The target is a transcriptional regulator from Demequina lutea.

Target sequence: MGILTVTHQARRADFTYLRDALGLTAGNLSQHLTVLEDAGLITVEKGYEGKRARTWVQLTRDGKQALRDEIATLKSLIGTIDGA

Starting nanobody, numbered sequentially along the chain: EVQLVESGGGLVQPGGSLRLSCAASGVTSSIDVMGWFRQAPGKGREFVATHARFRSGSRTNYADSVKGRFTISRDNAGNSVYLQMNSLRAEDTAVYYCLFYDLSLFGSDDYSLYWGQGTQVTVSS

Structure prediction before any mutation:
Amino acid sequence: MGILTVTHQARRADFTYLRDALGLTAGNLSQHLTVLEDAGLITVEKGYEGKRARTWVQLTRDGKQALRDEIATLKSLIGTIDGA
Amino acid sequence: EVQLVESGGGLVQPGGSLRLSCAASGVTSSIDVMGWFRQAPGKGREFVATHARFRSGSRTNYADSVKGRFTISRDNAGNSVYLQMNSLRAEDTAVYYCLFYDLSLFGSDDYSLYWGQGTQVTVSS
Repeated sequence: MGILTVTHQARRADFTYLRDALGLTAGNLSQHLTVLEDAGLITVEKGYEGKRARTWVQLTRDGKQALRDEIATLKSLIGTIDGA
Repeated sequence: EVQLVESGGGLVQPGGSLRLSCAASGVTSSIDVMGWFRQAPGKGREFVATHARFRSGSRTNYADSVKGRFTISRDNAGNSVYLQMNSLRAEDTAVYYCLFYDLSLFGSDDYSLYWGQGTQVTVSS
């Protein structure tokens, strides 16, 4: 879920930013992005900044919904603790 | 930790069918992805199918090469995933790997892509 959270906060995050923010290796992050893209939760676009290749990540509608559903679960758990 | 056990692989003739199963244990999430990737000899791992479940519903995705022939499904508890493979072709020959991806925001410290050991599917006359 860290990938979805960081990408959402940035609206659009590049690969190097995600790798560094999450402390993942490039290979590990690449595996995560592949699964998330194939599940329809993110889009991955390859482009350039000048002549340097860059990989950009954004959440899809389903990716935003997955993040929202998990946030709702956390709020419910916190409410249960407060009620006790 | 999540553990995955695949079954259902085997040898089948072209045009035949197989059904793969993957049982996940140790699952504590209710928002996750399960699915299948495959790897043919001498090739990289290739996406086959995914089933993402959310609190508000689910979504399946398929590689173009298997659309209309393969169907992914999931049991009611969400801890087992199945791949029905119909109209099998020689190019479907590969080791099929189950995957589990935990989408929980504040679950364990584990990030949370898990792979099974794989099950061999061979399509040959």

All structures and binding effects described here are computed, and none has been measured.

Round 1: what happens when the binder gets threonine in place of Phe54, tyrosine in place of Arg59 and lysine in place of Leu103? In CDR2, Phe54 rests against the target's Leu41, Asp62 and Ala66, and Arg59 forms a salt bridge with Asp62. Leu103, in CDR3, meets Leu41.

Result: Predicted binding is weaker, and the complex cannot be modelled reliably. Losing both nonpolar contact and a charge pair is a plausible cause. The starting design remains the running best.

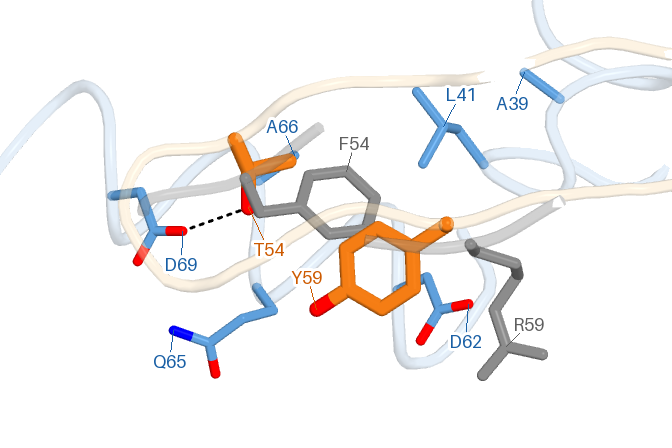
Threonine at 54 and tyrosine at 59 near target Leu41, Asp62 and Ala66, with old side chains gray, new ones orange and target residues blue. In every panel, a dashed line is a polar contact in that particular model; the discussion ignores those that don't recur across predictions.

Round 2: how does CDR3 take phenylalanine in place of both Leu99 and Leu103, plus tyrosine in place of Ser104? Leu99 grazes the target's Val35, Leu103 touches Leu41, and Ser104 brushes Met1 and Glu70.

Result: These mutations are expected to hurt and are dropped. The added rings may crowd the loop, though there is no trustworthy pose to check.

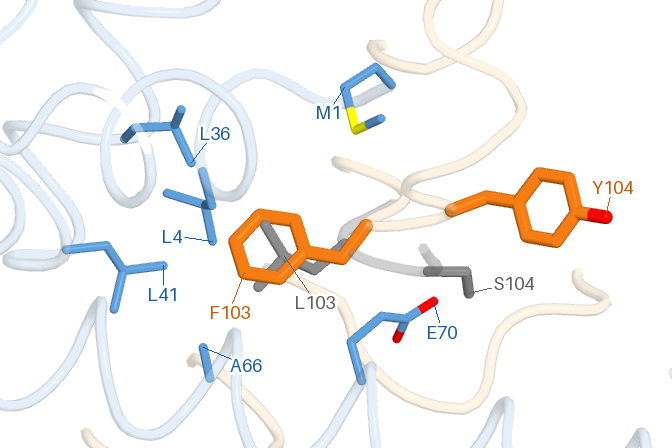
Phenylalanine at 103 and tyrosine at 104, with target Met1, Leu41 and Glu70.

Round 3: what about arginine in place of Phe54, valine in place of Tyr101 and isoleucine in place of Leu105? Phe54 covers the target's Leu41, Asp62 and Ala66. Tyr101 hydrogen-bonds to His32 and lies against Val35 and Leu36, while Leu105 contacts Met1 and Glu70.

Result: The variant is predicted to bind more weakly. Its placement is uncertain, so the lost aromatic surface is only a suspect.

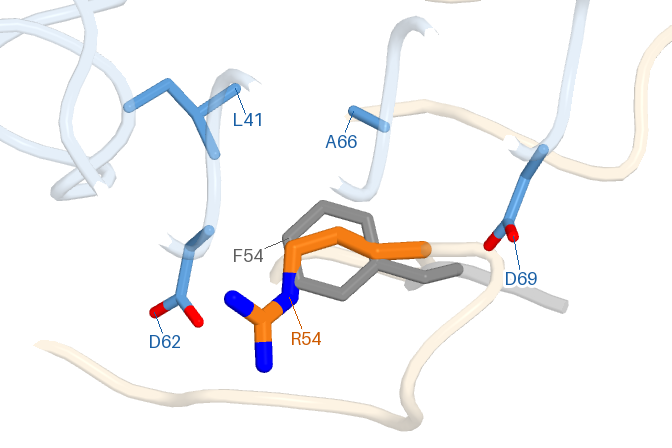
Arginine at 54, laid onto the earlier pose, near target Leu41, Asp62 and Ala66.

Round 4: how does the binder fare with phenylalanine in place of Ile31, isoleucine in place of Phe54 and proline in place of Phe106? Ile31, in CDR1, leans on the target's Asp69 and Glu70, Phe54 sits by Leu41 and Ala66, and Phe106 reaches Leu74.

Result: Predicted binding falls, with no dependable pose. Isoleucine may be a poor stand-in for a flat ring, or proline may distort CDR3, but the effects cannot be separated.

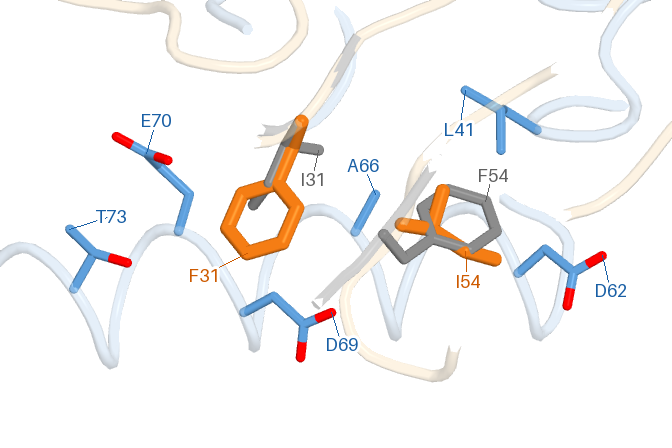
Isoleucine at 54 and phenylalanine at 31, laid onto the earlier pose, with target Leu41, Ala66, Asp69 and Glu70.

Round 5: does leucine in place of Ile31 matter? The isoleucine lies against the target's Asp69 and Glu70.

Result: Predicted binding is essentially unchanged, and the starting design stays. Leucine touches Ala66 and Glu70 instead, apparently an even trade between side chains of equal size.

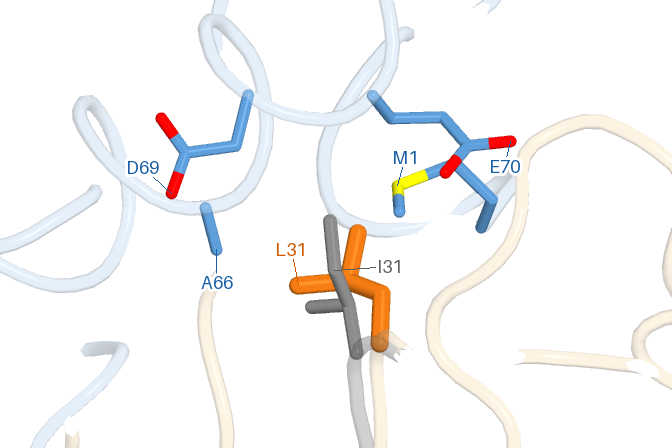
Leucine at 31 beside target Ala66, Asp69 and Glu70.

Round 6: what comes of valine in place of Ala52? This CDR2 alanine only skims the target's Ala39.

Result: Predicted binding is much stronger, and this becomes the running best. Valine contacts both Ala39 and Leu41, so its extra methyl groups probably fill a nonpolar gap where the target's helix gives way to a loop. The binder's Phe54 trades Leu41 for Gln65, Arg55 gains Ala72 and Trp115 gains Val35, while hydrogen bonds to Asp38 and Asp69, from Asn61 and Ser56 respectively, disappear.

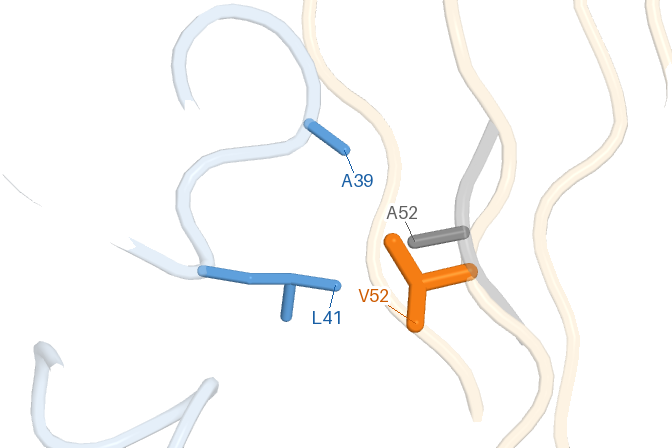
Valine at 52 with target Ala39 and Leu41.

Round 7: with Val52 carried forward, what does tyrosine in place of Leu105 do? The leucine now sits against the target's Glu70 and Ile71.

Result: There is no real change in predicted binding, so leucine stays. Tyrosine makes only glancing contact with Glu70, suggesting that the leucine's packing is dispensable.

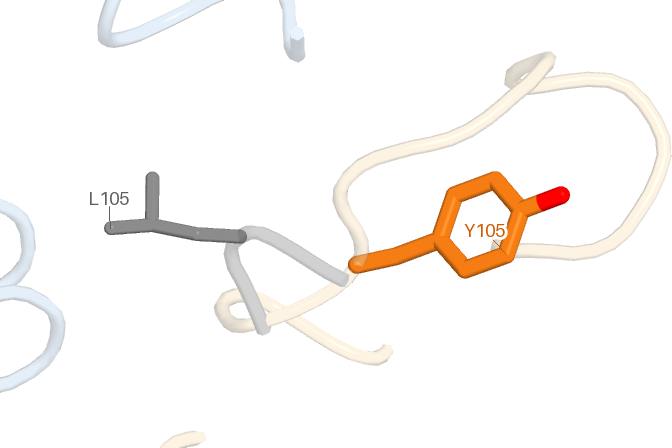
Tyrosine at 105, with the old binder laid onto the new pose and no target residue close enough to draw.

Round 8: what follows from tyrosine in place of Ile31, asparagine in place of Arg59 and glutamine in place of Tyr111? Ile31 touches the target's Ala66, Asp69 and Glu70, Arg59 pairs with Asp62, and Tyr111 has no lasting partner.

Result: The combination is expected to hurt badly. Tyr31 adds a hydrogen bond to the target's Thr73, but Asn59 offers Asp62 only a neutral hydrogen bond, and the binder's Arg55 and Trp115 lose their recent gains. The missing salt bridge or the bulk at 31 could be responsible.

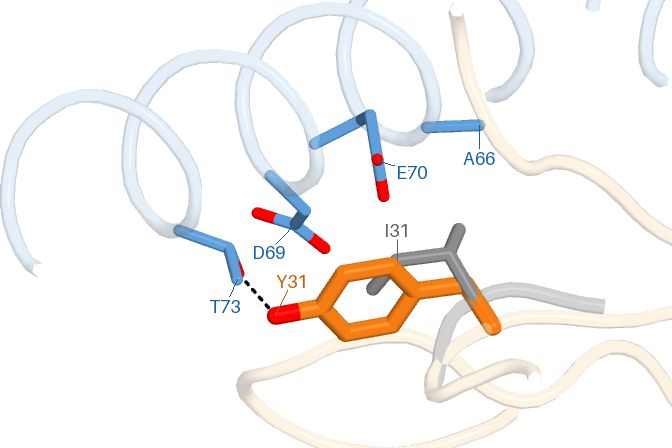
Tyrosine at 31 near target Asp69, Glu70 and Thr73.

Round 9: how about asparagine in place of Leu103, threonine in place of Ser104 and valine in place of Leu105? Leu103 meets the target's Leu41, Ser104 just reaches Glu70, and Leu105 contacts Glu70 and Ile71.

Result: Predicted binding holds level, and the running best is unchanged. Asn103 turns to the target's Leu4 and Glu70, the backbones of Thr104 and Val105 hydrogen-bond to Glu70, and Val105 reaches Leu74. This stretch seems able to swap one set of contacts for another.

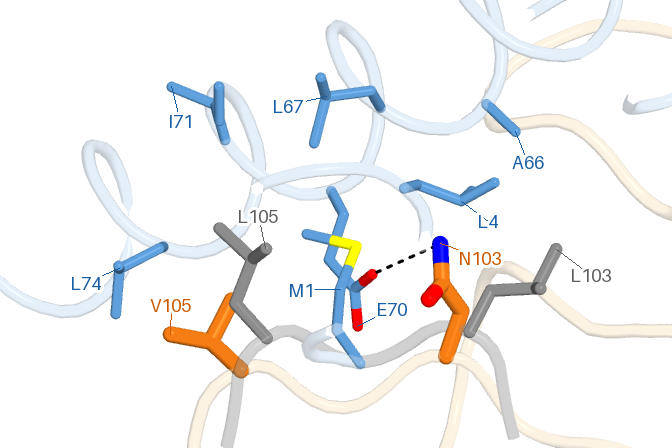
Valine at 105 and asparagine at 103, with target Leu4, Glu70 and Leu74.

Round 10: does isoleucine in place of Tyr111 make a difference? This CDR3 tyrosine has no consistent contact with the target.

Result: The mutation is expected to be neutral and is not kept. Isoleucine finds no partner either, and small gains elsewhere in CDR3 bring no net benefit.

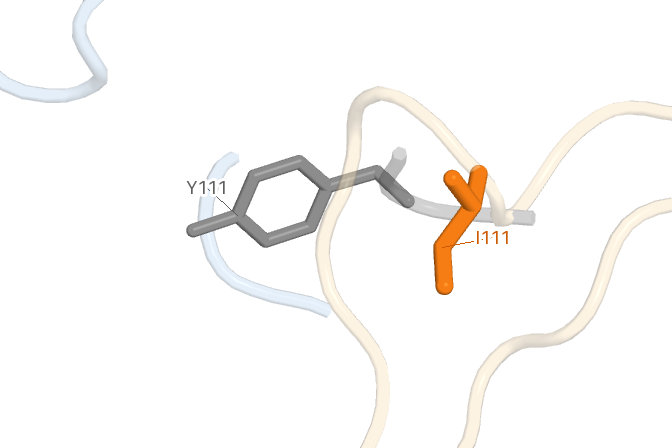
Isoleucine at 111, with the old binder laid onto the new pose and no target residue within drawing range.

Round 11: what is the effect of glycine in place of Ile31, tyrosine in place of Phe106 and arginine in place of Tyr111? Ile31 lies along the target's Ala66, Asp69 and Glu70, Phe106 touches Leu74, and Tyr111 makes no stable contact.

Result: Together they are expected to help, and all three enter the running best. The backbone of Gly31 and neighbouring Ser30 both hydrogen-bond to the target's Glu70, while the binder's Tyr101 and Ser104 pick up Met1. Removing a side chain may let CDR1 approach the helix more closely. Tyr106 and Arg111 hold no steady contacts, but glycine is not tested alone and cannot take sole credit.

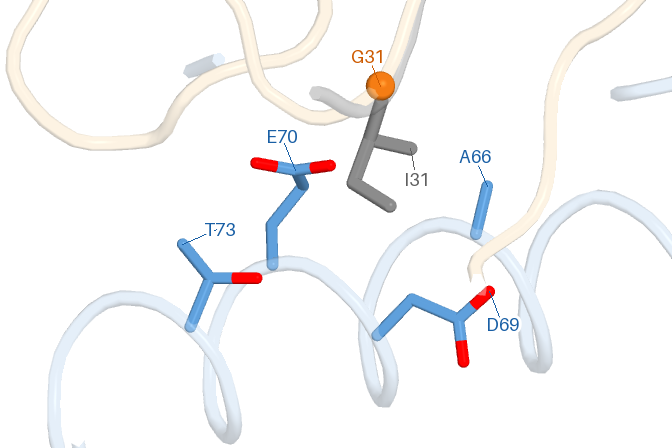
Glycine at 31 beside target Ala66, Asp69, Glu70 and Thr73.

Round 12: what changes with lysine in place of Arg55? The arginine lies against the target's Asp69 and Ala72 and hydrogen-bonds to Thr73, while its backbone bonds to Asp69.

Result: Predicted binding stays about the same, and arginine is retained. Lysine keeps the positive charge and the Asp69 interactions, so the lost contacts with Ala72 and Thr73 appear secondary.

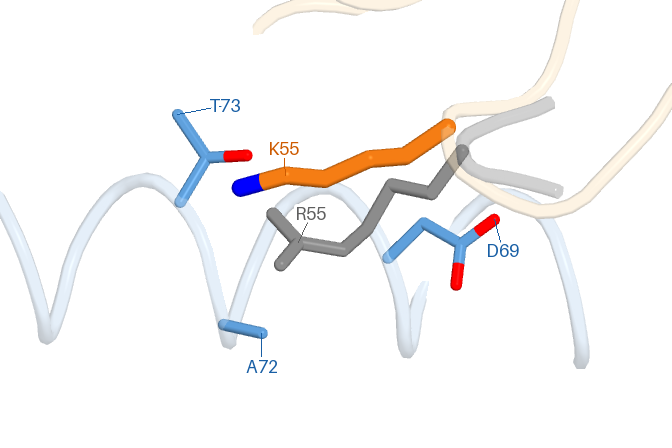
Lysine at 55 with target Asp69, Ala72 and Thr73.

Round 13: what about methionine in place of Gly31, leucine in place of Phe54 and phenylalanine in place of Tyr101? Gly31 bonds to the target's Glu70, and Phe54 covers Asp62, Gln65 and Ala66. Tyr101 touches Met1, Val35 and Leu36 and hydrogen-bonds to His32.

Result: Predicted binding is far weaker, and no credible pose emerges. Methionine might obstruct the close approach of CDR1, and leucine might cover less of the helix than Phe54 does, but both are guesses.

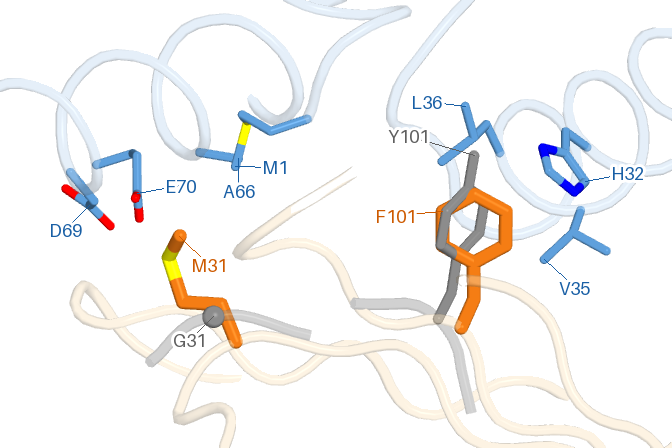
Phenylalanine at 101 and methionine at 31, with target His32, Val35, Leu36 and Glu70.

Round 14: how does the binder respond to serine in place of both Val52 and Arg55, with leucine in place of Tyr101? Val52 contacts the target's Ala39 and Leu41, Arg55 spans Asp69, Ala72 and Thr73, and Tyr101 bonds to His32 amid Met1, Val35 and Leu36.

Result: A large loss of binding is predicted. Ser52 hardly reaches Ala39, Ser55 touches Asp69 without bonding to it, and Leu101 gives up His32. Given round 6, reopening the gap at Leu41 probably contributes.

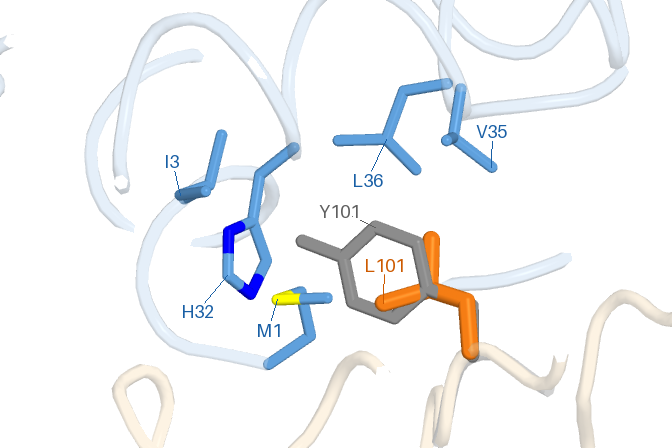
Leucine at 101 among target Met1, His32, Val35 and Leu36.

Round 15: what results from tyrosine in place of Val33, valine in place of Phe54 and leucine in place of Asp102? Val33 touches the target's Ala39, Phe54 rests on Asp62, Gln65 and Ala66, and Asp102 grazes Met1.

Result: Predicted binding drops sharply, leaving the binder's position in doubt. Tyrosine may be too large for the space by Ala39, and the ring at 54 is missing again.

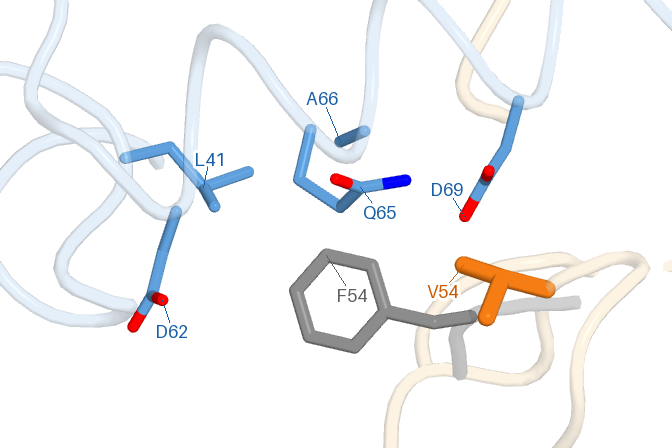
Valine at 54 near target Asp62, Gln65 and Ala66.

Round 16: what if the binder has leucine in place of Thr50, valine in place of Phe54 and asparagine in place of Leu113? Thr50 hydrogen-bonds to the backbone of the target's Asp38, Phe54 covers Asp62, Gln65 and Ala66, and Leu113 lies against Gln31, His32 and Val35.

Result: This set is expected to hurt greatly. Leu50 touches Asp38 and Ala39 but has no hydroxyl to bond with, Val54 reaches only Ala66 and Asp69, and Asn113 merely brushes Gln31. The binder's Val52 also loses Leu41, so the damage is probably spread across the interface.

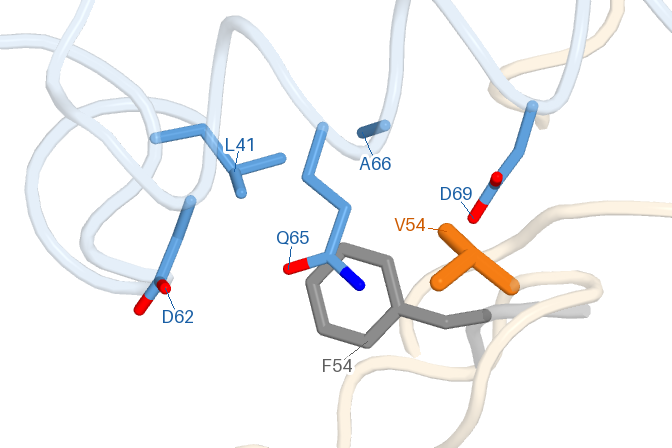
Valine at 54 with target Asp62, Gln65, Ala66 and Asp69.

Round 17: what does leucine in place of Tyr101 do by itself? The tyrosine contacts the target's Met1, His32, Val35 and Leu36, with a hydrogen bond to His32.

Result: Predicted binding is comparable, and tyrosine stays. Leucine keeps Met1, Val35 and Leu36, while the binder's Ser112 takes over bonding to His32, which may compensate. This points to the mutations at 52 and 55 as the likelier trouble in round 14.

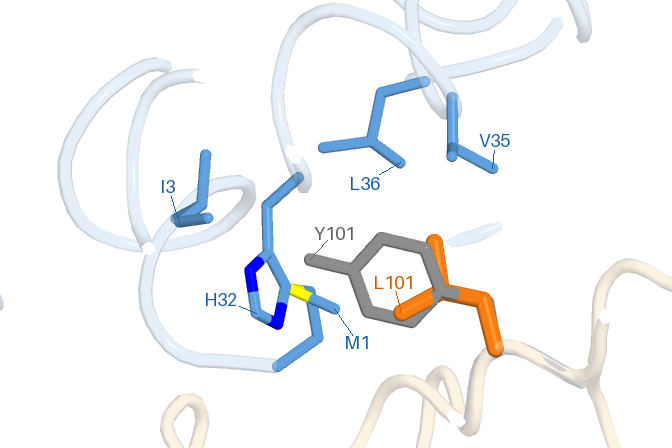
Leucine at 101 beside target Met1, His32, Val35 and Leu36.

Round 18: what happens with proline in place of Leu103? The leucine rests against the target's Leu41.

Result: Weaker binding is predicted. Proline touches the target's Leu4 instead, the pose shifts, and the binder's Ser30 and Gly31 lose their bonds to Glu70. Since asparagine is tolerated here in round 9, proline's rigid backbone is a likelier cause than the lost Leu41 contact.

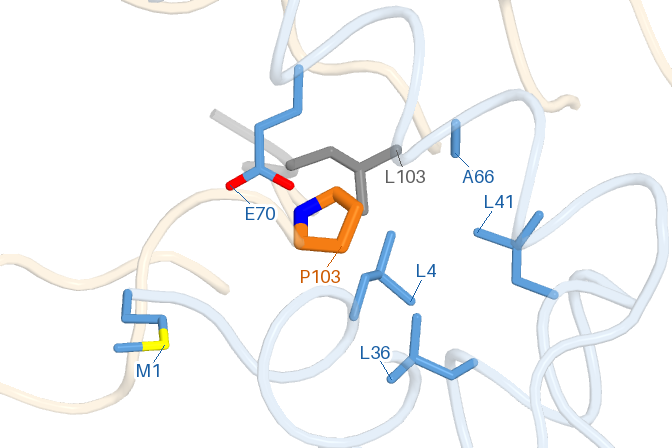
Proline at 103 with target Leu4, Leu41 and Glu70.

The best design overall comes from round 11 and carries Gly31, Val52, Tyr106 and Arg111. Its predicted binding is far stronger than the starting design's, and its interface is modelled with confidence.

Final sequence: EVQLVESGGGLVQPGGSLRLSCAASGVTSSGDVMGWFRQAPGKGREFVATHVRFRSGSRTNYADSVKGRFTISRDNAGNSVYLQMNSLRAEDTAVYYCLFYDLSLYGSDDRSLYWGQGTQVTVSS

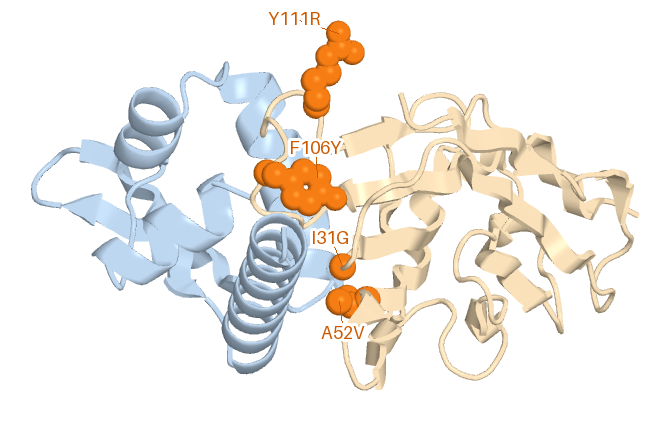
The final complex, with the target pale blue, the binder pale orange and the side chains that differ from the start as orange spheres.

The predictions favor a binder that covers the target's nonpolar patch at Val35, Leu36, Ala39 and Leu41 and offers polar partners to Asp62, Asp69 and Glu70. The clearest preference is for a compact hydrophobic side chain, valine, at binder position 52. Position 101 needs to cover Val35 and Leu36, which either tyrosine or leucine can do, and position 55 accepts arginine or lysine beside Asp69.

On evidence from combined mutations, the predictions also favor glycine at 31 next to Glu70, phenylalanine at 54 over Ala66, arginine at 59 for the Asp62 salt bridge, threonine at 50 for the Asp38 backbone and leucine at 113 against Val35. Binder positions 105 and 111 are more forgiving. The things to avoid are proline at 103 and, less certainly, aromatic bulk at 31 or 33, serine at 52 and 55, and losing the ring at 54, a loss that accompanies weaker predicted binding every time it occurs.